Side-chain requirements of a nanobody against a Sphingomonas IclR-type domain

A binder to this site must reconcile two kinds of chemistry. A helical face mixes hydrophobic and polar side chains, while a neighbouring loop, rich in glycine and aspartate, offers exposed backbone and negative charge. Covering either surface displaces water, and any hydrogen bonds lost in the process need replacing. The target was an HTH iclR-type domain-containing protein from Sphingomonas, possibly represented by a single domain, and the binder was a nanobody (VHH). Nothing was tested at the bench, so all structures and effects on binding are computational predictions.

Target sequence: MLPKELFAEPGWDLLLELFVADSNGHRLTARDVSDRANIPPTVLSRWLIHLTEIGFIVGDGDGNLDDLLTLSGKALDSIESVMSKANDLREAVS

Starting nanobody sequence: QVQLVESGGGSVQAGGSLRLSCAASGKTDIIKTLGWFRQAPGKEREGVAALKTRSGGTYYADSVKGRFTVSLDNAKNTVYLQMNSLKPEDTALYYCAAKLWQIYGPLDPEGYNYWGQGTQVTVSA

The predicted pose of the binder on its target:
């Protein structure tokens, strides 16, 4: 289960952008995510720090905005679990 | 997640040398930059030296260039600051710090996420 704080924008938006890109076989830089999710650099920094600390993302360089980001297996499993539960809830309501 | 513990501070006469150590523990594999900062009484905290853990790149404040050397022992997860030709102006509380992302410059304290408690360096005339 994803930690509660990750459901607050922009944490979820950042994770979702990475998840969708990964599903399509693409990797995004931290700059790419900032642009796509419309996250200011200072807010991005805080979320990148948090996601790194909990083991959800890894950058491929010195920690620059141009580093390519990777979702960990832990992150992928957690995101898929949330999406599966959301889909089940929609079906139960319909 | 990351703990930093400084050691090696003390008193020395001008012209002397000291080596500061900073042992990192916890999730050290996420650290991208290790930095040394100092703060003298009544002054702002300032960046002294920094080392990028993956590329090995080093950065120094102009005031310490040629006198101070930052280095990393990966096996011990320990960063060092070798301070040579010490001056009374180098007297300060020295902090070790770690950064996970390079959104700010390597000597900018704003970008550092983890900090040690500091070790005092006193240089007498």
């Amino acid at each position: 289960m994803l930690p509660k704080e990750l459901f607050a924008e922009p944490g979820w938006d950042l994770l979702l952008e990475l998840f969708v890109a990964d599903s399509n076989g693409h990797r995004l830089t931290a700059r790419d995510v900032s642009d796509r999710a419309n996250i200011p650099p200072t807010v991005l920094s805080r979320w990148l720090i948090h996601l790194t600390e909990i083991g959800f993302i890894v950058g491929d360089g010195d920690g620059n905005l141009d580093d390519l980001l990777t979702l960990s297996g832990k992150a992928l499993d957690s995101i898929e679990s949330v999406m599966s539960k959301a889909n089940d809830l929609r079906e139960a309501v319909s | 997640q990351v703990q930093l513990v400084e050691s090696g501070g003390g008193s020395v006469q001008a012209g002397g040398s000291l080596r500061l150590s900073c042992a990192a523990s916890g999730k050290t594999d996420i650290i991208k930059t290790l930095g040394w900062f100092r703060q003298a009484p009544g002054k702002e905290r300032e960046g002294v030296a920094a080392l990028k853990t993956r590329s090995g790149g080093t950065y120094y404040a102009d005031s310490v260039k040629g006198r101070f050397t930052v280095s990393l022992d990966n096996a011990k997860n320990t960063v060092y600051l070798q301070m040579n030709s010490l001056k009374p102006e180098d007297t300060a509380l020295y902090y070790c710090a770690a950064k996970l992302w390079q959104i700010y410059g390597p000597l900018d304290p704003e970008g550092y996420n983890y900090w040690g408690q500091g070790t005092q360096v006193t240089v007498s005339a």

Residues are numbered sequentially along each chain, without an antibody numbering scheme. All mutations were in the nanobody, and each variant was compared with the parent sequence, meaning the best design up to that point. The starting design could not be placed reliably on the target.

The mutation Q102R, in CDR3, lowered predicted affinity. It exchanged a neutral amide for a longer, positively charged side chain, but neither version had a dependable binding mode, so contacts could not explain the decline.

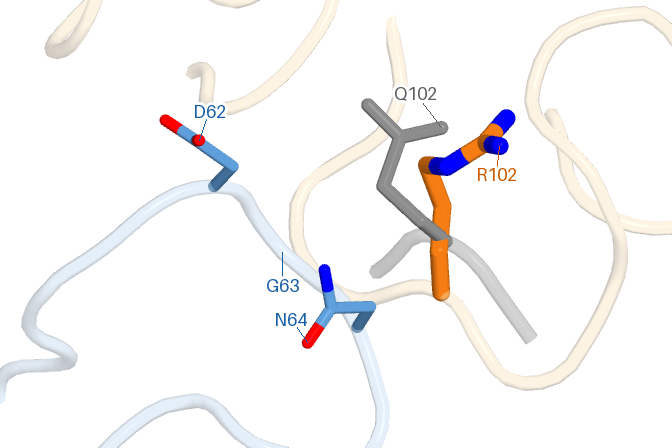
Q102R is shown beside target D62, G63 and N64, with the old side chain gray, the new one orange and target residues blue. Only one of the repeated predictions is pictured each time, with dashes for its possible hydrogen bonds; the discussion ignores those that don't recur across predictions.

A variant carrying Y104W and Y114N, both in CDR3, was predicted to bind worse. One aromatic side chain grew and another gave way to a small amide. The placement stayed uncertain, and their effects could not be separated.

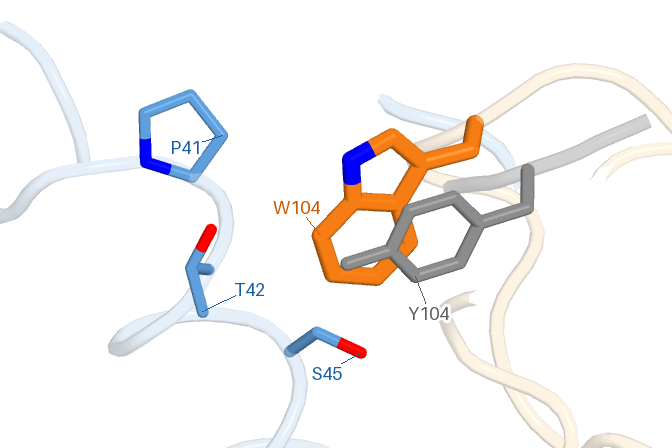
Y104W is shown with target P41, T42 and S45.

With N113R in CDR3, predicted affinity increased. A defined complex emerged, in which the arginine lay against target I49 and formed a salt bridge with target E53. Arginine plausibly suited this helix because its aliphatic stem could cover a hydrophobic residue while its charged tip reached the carboxylate. This variant became the parent sequence.

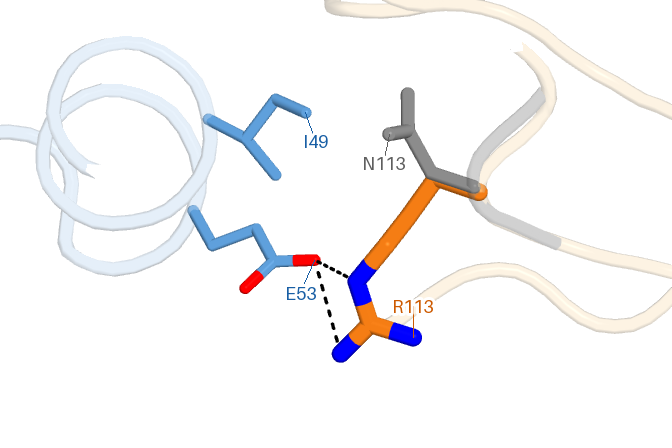
N113R is shown with target I49 and E53.

Combining G105S and R113T in CDR3 gave a much lower predicted affinity, and the complex was no longer well defined. Short, neutral threonine could not reproduce the salt bridge with target E53, a likely cause. G105 had made no consistent target contact, although replacing a glycine could also have restricted the loop.

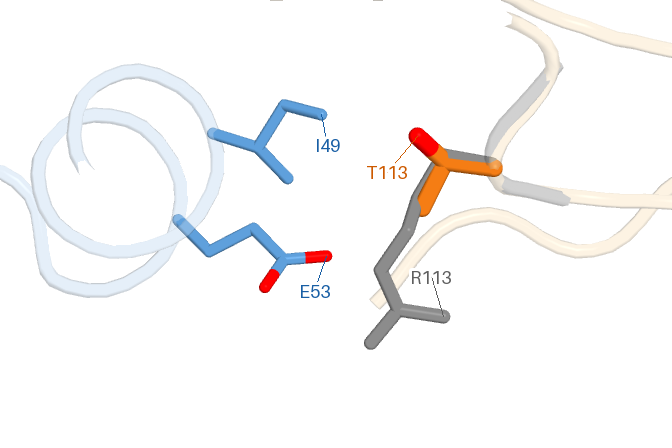
R113T is shown with target I49 and E53.

The CDR3 mutation Q102N left predicted affinity essentially unchanged. Like glutamine, asparagine hydrogen-bonded to the backbone of target D62 and kept a main-chain hydrogen bond with target G63, though it no longer packed against G63 and N64. The polar contacts therefore seemed to matter more than the packing. The parent sequence retained Q102.

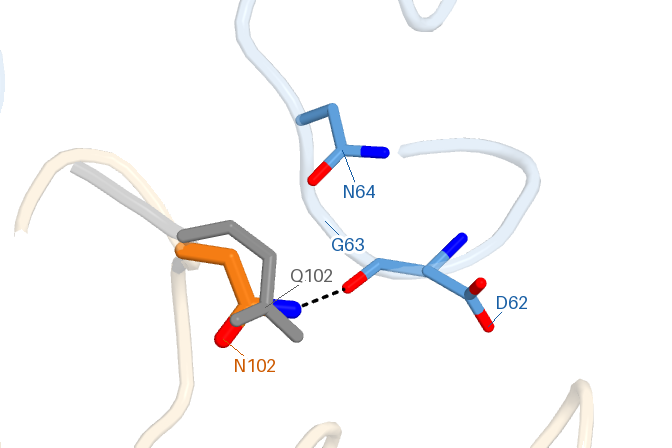
Q102N is shown with target D62, G63 and N64.

The variant with K32R in CDR1 and R54V in CDR2 was predicted to bind better. R32 kept the lysine's contacts with target D62 and G63 and added a hydrogen bond to the backbone of target G61, as befits a guanidinium group facing exposed carbonyls. V54 touched target G61, as the arginine had, and also D62. Neither mutation could be credited alone, and both entered the parent sequence.

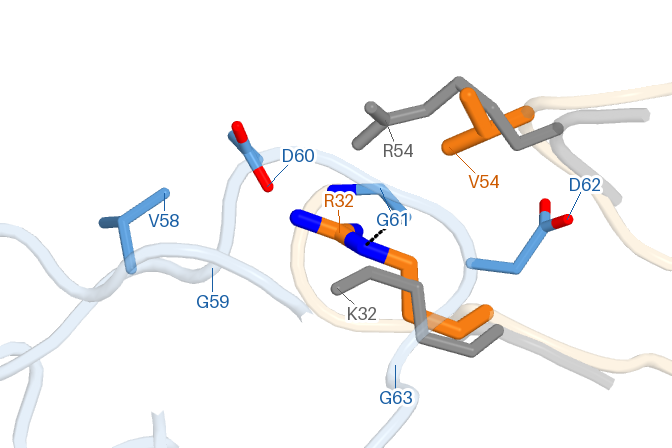
K32R and R54V are shown along target residues V58 to G63.

R32Q, in CDR1, sharply decreased predicted affinity. The arginine had rested on target D62 and G63 while bonding to the G61 backbone, whereas the glutamine variant had no reliable placement. Since lysine had also supported a defined complex, the acidic loop appeared to favor a long, positive side chain here.

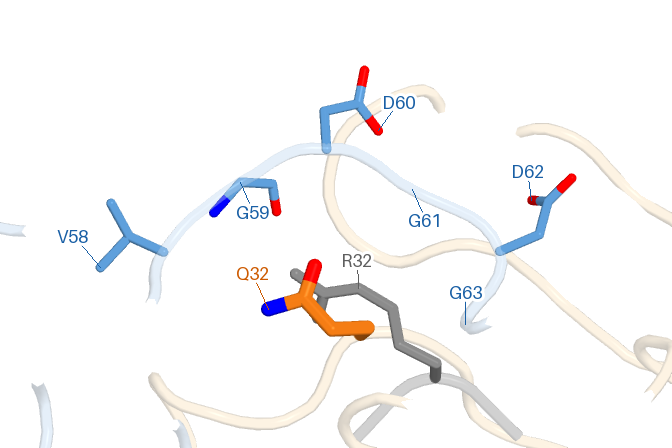
R32Q is shown along target residues V58 to G63.

After S55N in CDR2, predicted affinity was far lower. Serine had hydrogen-bonded to target D62 through both its main chain and its hydroxyl, and with asparagine the binding mode became uncertain. An amide can also donate hydrogen bonds, so the difficulty may have been geometry.

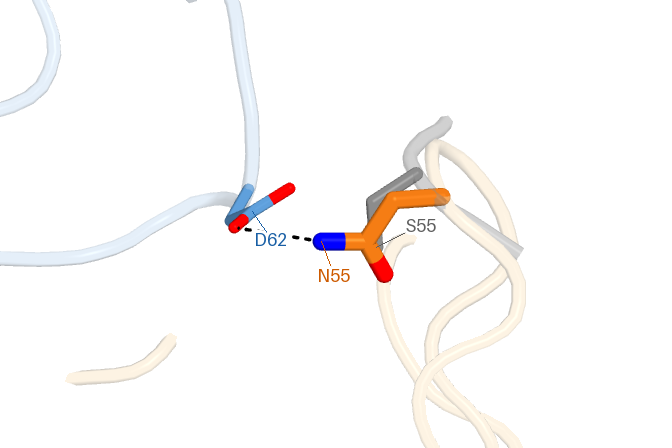
S55N is shown with target D62.

S55R, at the same position, also decreased predicted affinity, though less severely. Arginine preserved the main-chain bond to target D62 and replaced the hydroxyl's bond with packing and a salt bridge, while nanobody L100 gained contact with target I49. These additions did not explain the decline. Charge pairing may have only partly compensated for losing the close fit of serine.

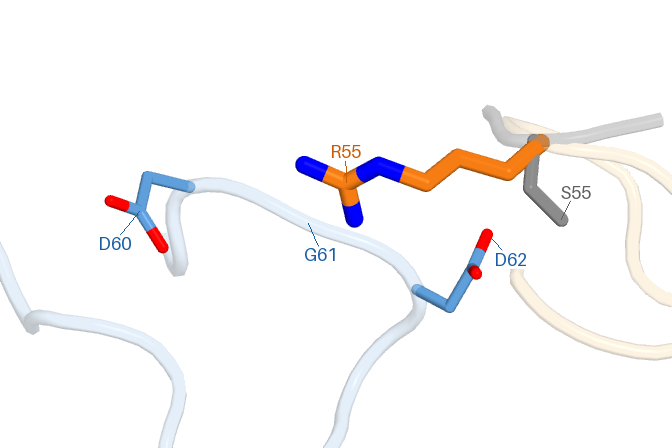
S55R is shown with target D60, G61 and D62.

Introducing I103H and R113H together in CDR3 greatly lowered predicted affinity. H103 touched target S45, as isoleucine had. H113 stayed against target I49 but made a hydrogen bond to E53 in place of the salt bridge. Histidine is mostly uncharged at neutral pH, so weaker attraction to E53 was plausible, but the added polarity at position 103 could have contributed too.

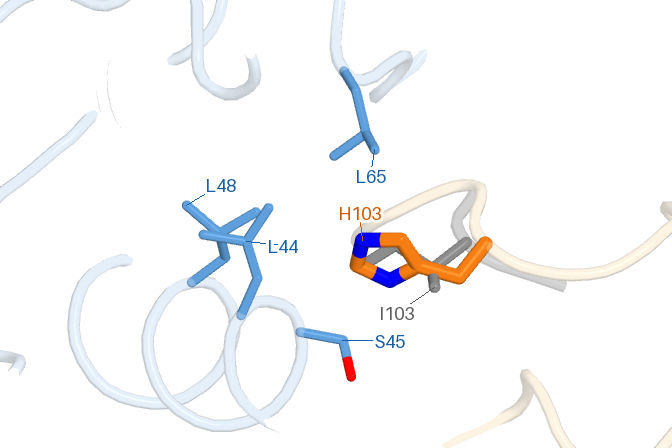
I103H is shown with target L44, S45, L48 and L65.

The L100F variant, altered in CDR3, was predicted to bind worse. Leucine had lain against target T52, and phenylalanine reached I49 as well. The wider contact did not account for the result, although a rigid ring may have fitted the helix less comfortably.

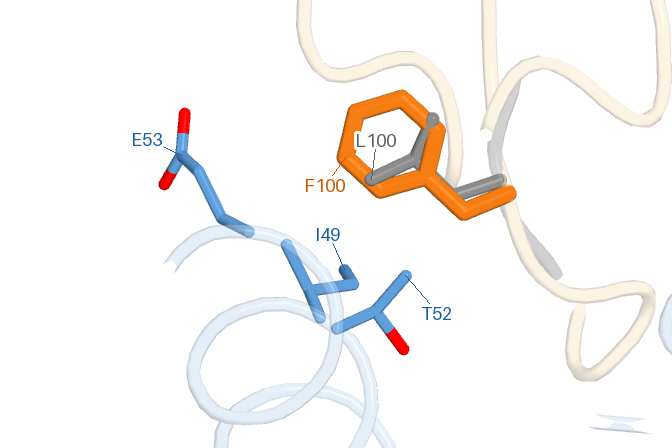
L100F is shown with target I49, T52 and E53.

Pairing S55F in CDR2 with Y114F in CDR3 caused a large decrease in predicted affinity, and no dependable complex remained. Each mutation removed a hydroxyl that had bonded to a target carboxylate, S55 to D62 and Y114 to E53. Either loss, or the added bulk at position 55, could have been responsible.

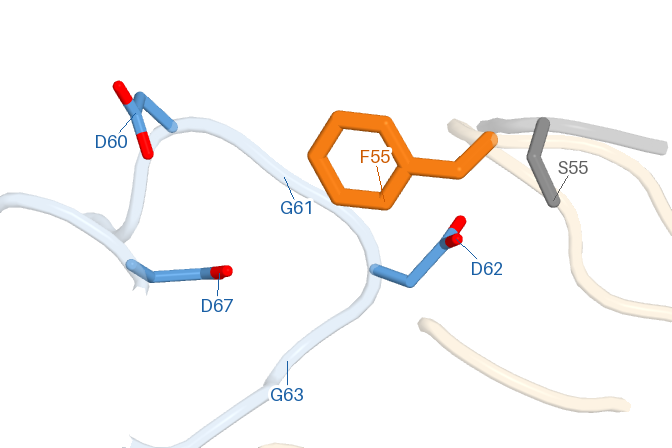
S55F is shown with target D60 to G63 and D67, with the variant superimposed on the earlier design's pose.

With Q102Y in CDR3, predicted affinity was much lower. Tyrosine retained the main-chain bond with target G63 and contact with N64, but lost the hydrogen bond to the D62 backbone and the packing against G63. Taken with the tolerated asparagine and the unfavorable arginine, this suggested that the loop preferred a modestly sized amide.

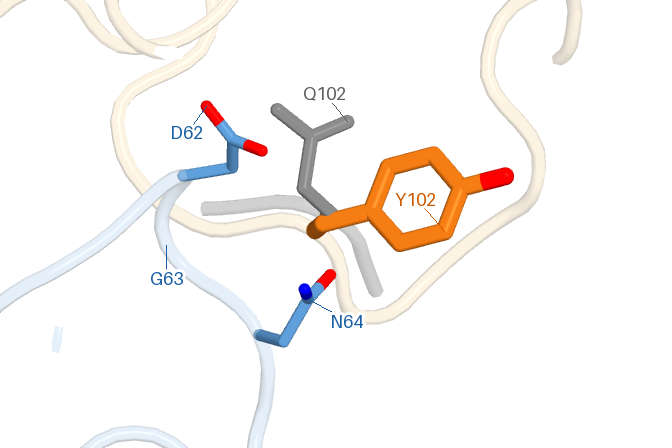
Q102Y is shown with target D62, G63 and N64.

A variant containing R32Y in CDR1 and I103S in CDR3 was predicted to bind far worse and could not be positioned with confidence. It gave up both the arginine bonded to target G61 and the hydrophobic side chain against target S45. The result agreed with R32Q, but did not isolate either mutation.

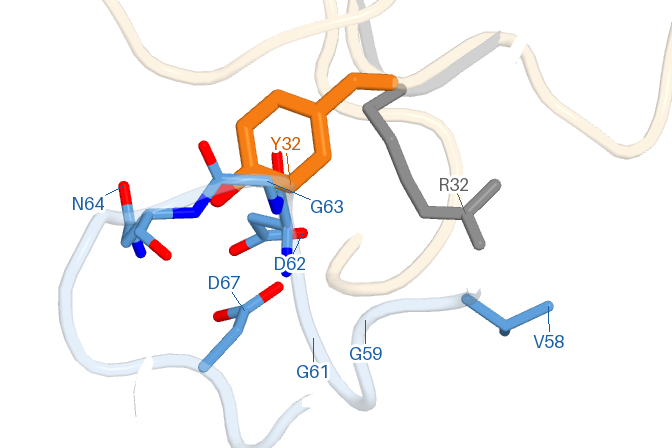
R32Y is shown with target V58, G59, G61 to N64 and D67, with the variant overlaid on the earlier design's pose.

When K27Y in CDR1 accompanied R113Y in CDR3, predicted affinity decreased. K27 had hydrogen-bonded to the backbone of target E53, whereas Y27 only grazed target T52, E53 and G55. Y113 covered target I49 and E53 without a salt bridge. Aromatic contact apparently failed to replace the polar interactions, though each position's share was unknown.

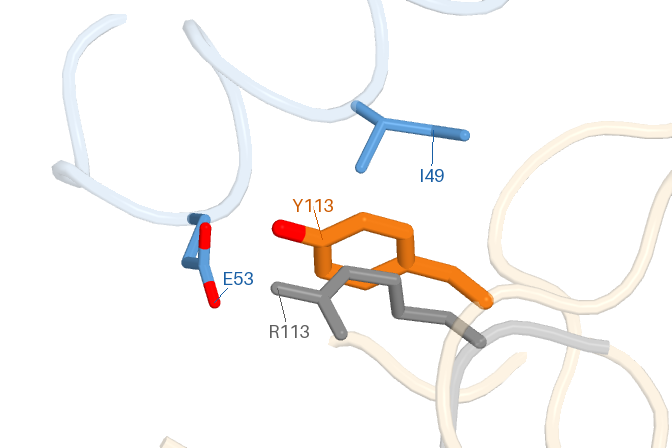
R113Y is shown with target I49 and E53.

For K52L in CDR2 combined with I103F in CDR3, predicted affinity was higher. L52 touched target D62, as lysine had. F103 kept the contact with target S45 and extended to target L48 and L65, suggesting that the larger ring buried hydrophobic surface that isoleucine had missed. Elsewhere, nanobody L100 gained contact with target E53 and nanobody V54 lost contact with D62. The two mutations were not tested separately, and both were carried into the parent sequence.

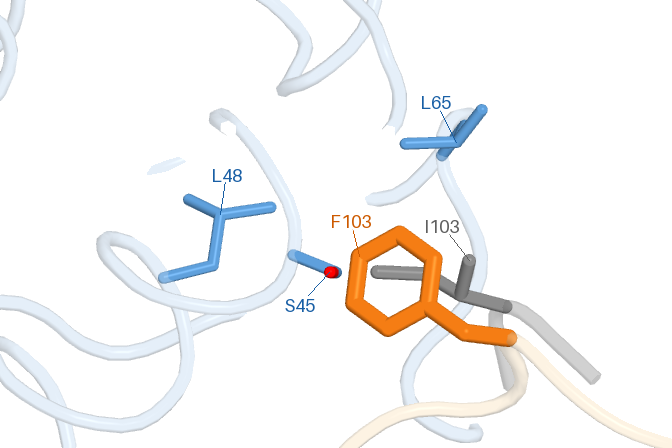
I103F is shown with target S45, L48 and L65.

F103D, in CDR3, made predicted affinity far lower. The ring that had covered target S45, L48 and L65 was replaced by a short carboxylate, and the placement became unreliable. Burying charge beside leucines is costly, which supported a hydrophobic role for this position.

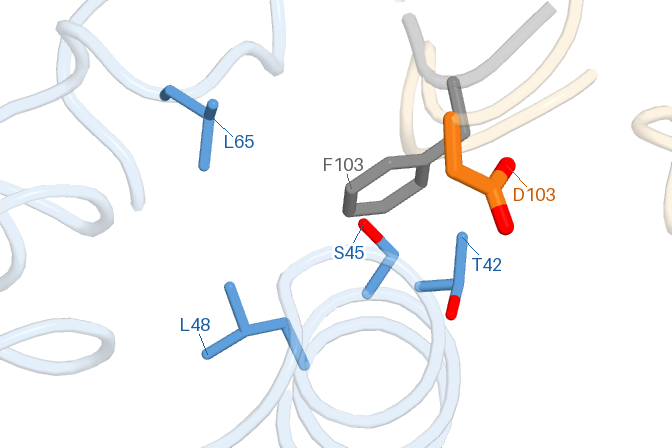
F103D is shown with target T42, S45, L48 and L65.

The best design overall carried K32R, K52L, R54V, I103F and N113R. It was predicted to bind far better than the starting nanobody, with moderate confidence in the modelled interface.

Final nanobody sequence: QVQLVESGGGSVQAGGSLRLSCAASGKTDIIRTLGWFRQAPGKEREGVAALLTVSGGTYYADSVKGRFTVSLDNAKNTVYLQMNSLKPEDTALYYCAAKLWQFYGPLDPEGYRYWGQGTQVTVSA

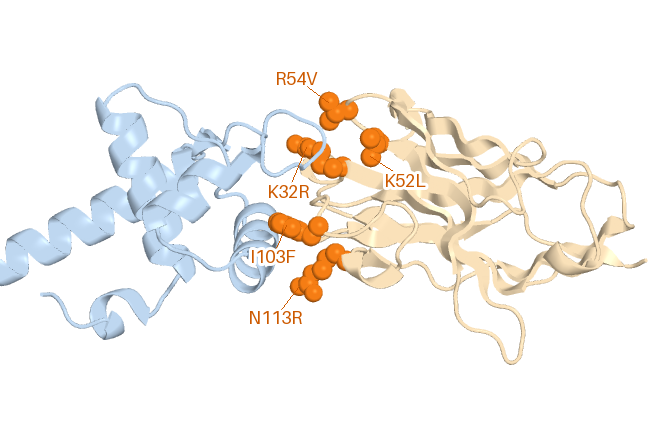
The final complex is shown with the target pale blue, the nanobody pale orange and side chains differing from the start as orange spheres.

On the target's helical face, the predictions favored arginine at nanobody position 113, spanning target I49 and E53, leucine at 100, and a large hydrophobic side chain at 103, against target S45, L48 and L65. Nanobody Y114 supplied a hydroxyl to target E53, and nanobody I30 lay against target T52 and E53. W101 of the nanobody bridged helix and loop, contacting target L48, I49, G63, N64, D67 and L69 and hydrogen-bonding to T52 and the L48 backbone. Neither I30 nor W101 was mutated, so their importance was inferred from the model alone.

Along the target's acidic loop, the predictions favored well-placed hydrogen-bond donors: arginine at nanobody position 32 for the backbone of target G59 and G61, serine at 55 for target D62, and glutamine or asparagine at 102 for the D62 backbone. Nanobody L52 and V54 were accommodated alongside. The changes to avoid, by these predictions, were removing the positive charge at 32 or 113, enlarging 55, placing a bulky side chain at 102 or phenylalanine at 100, and introducing an acid at 103.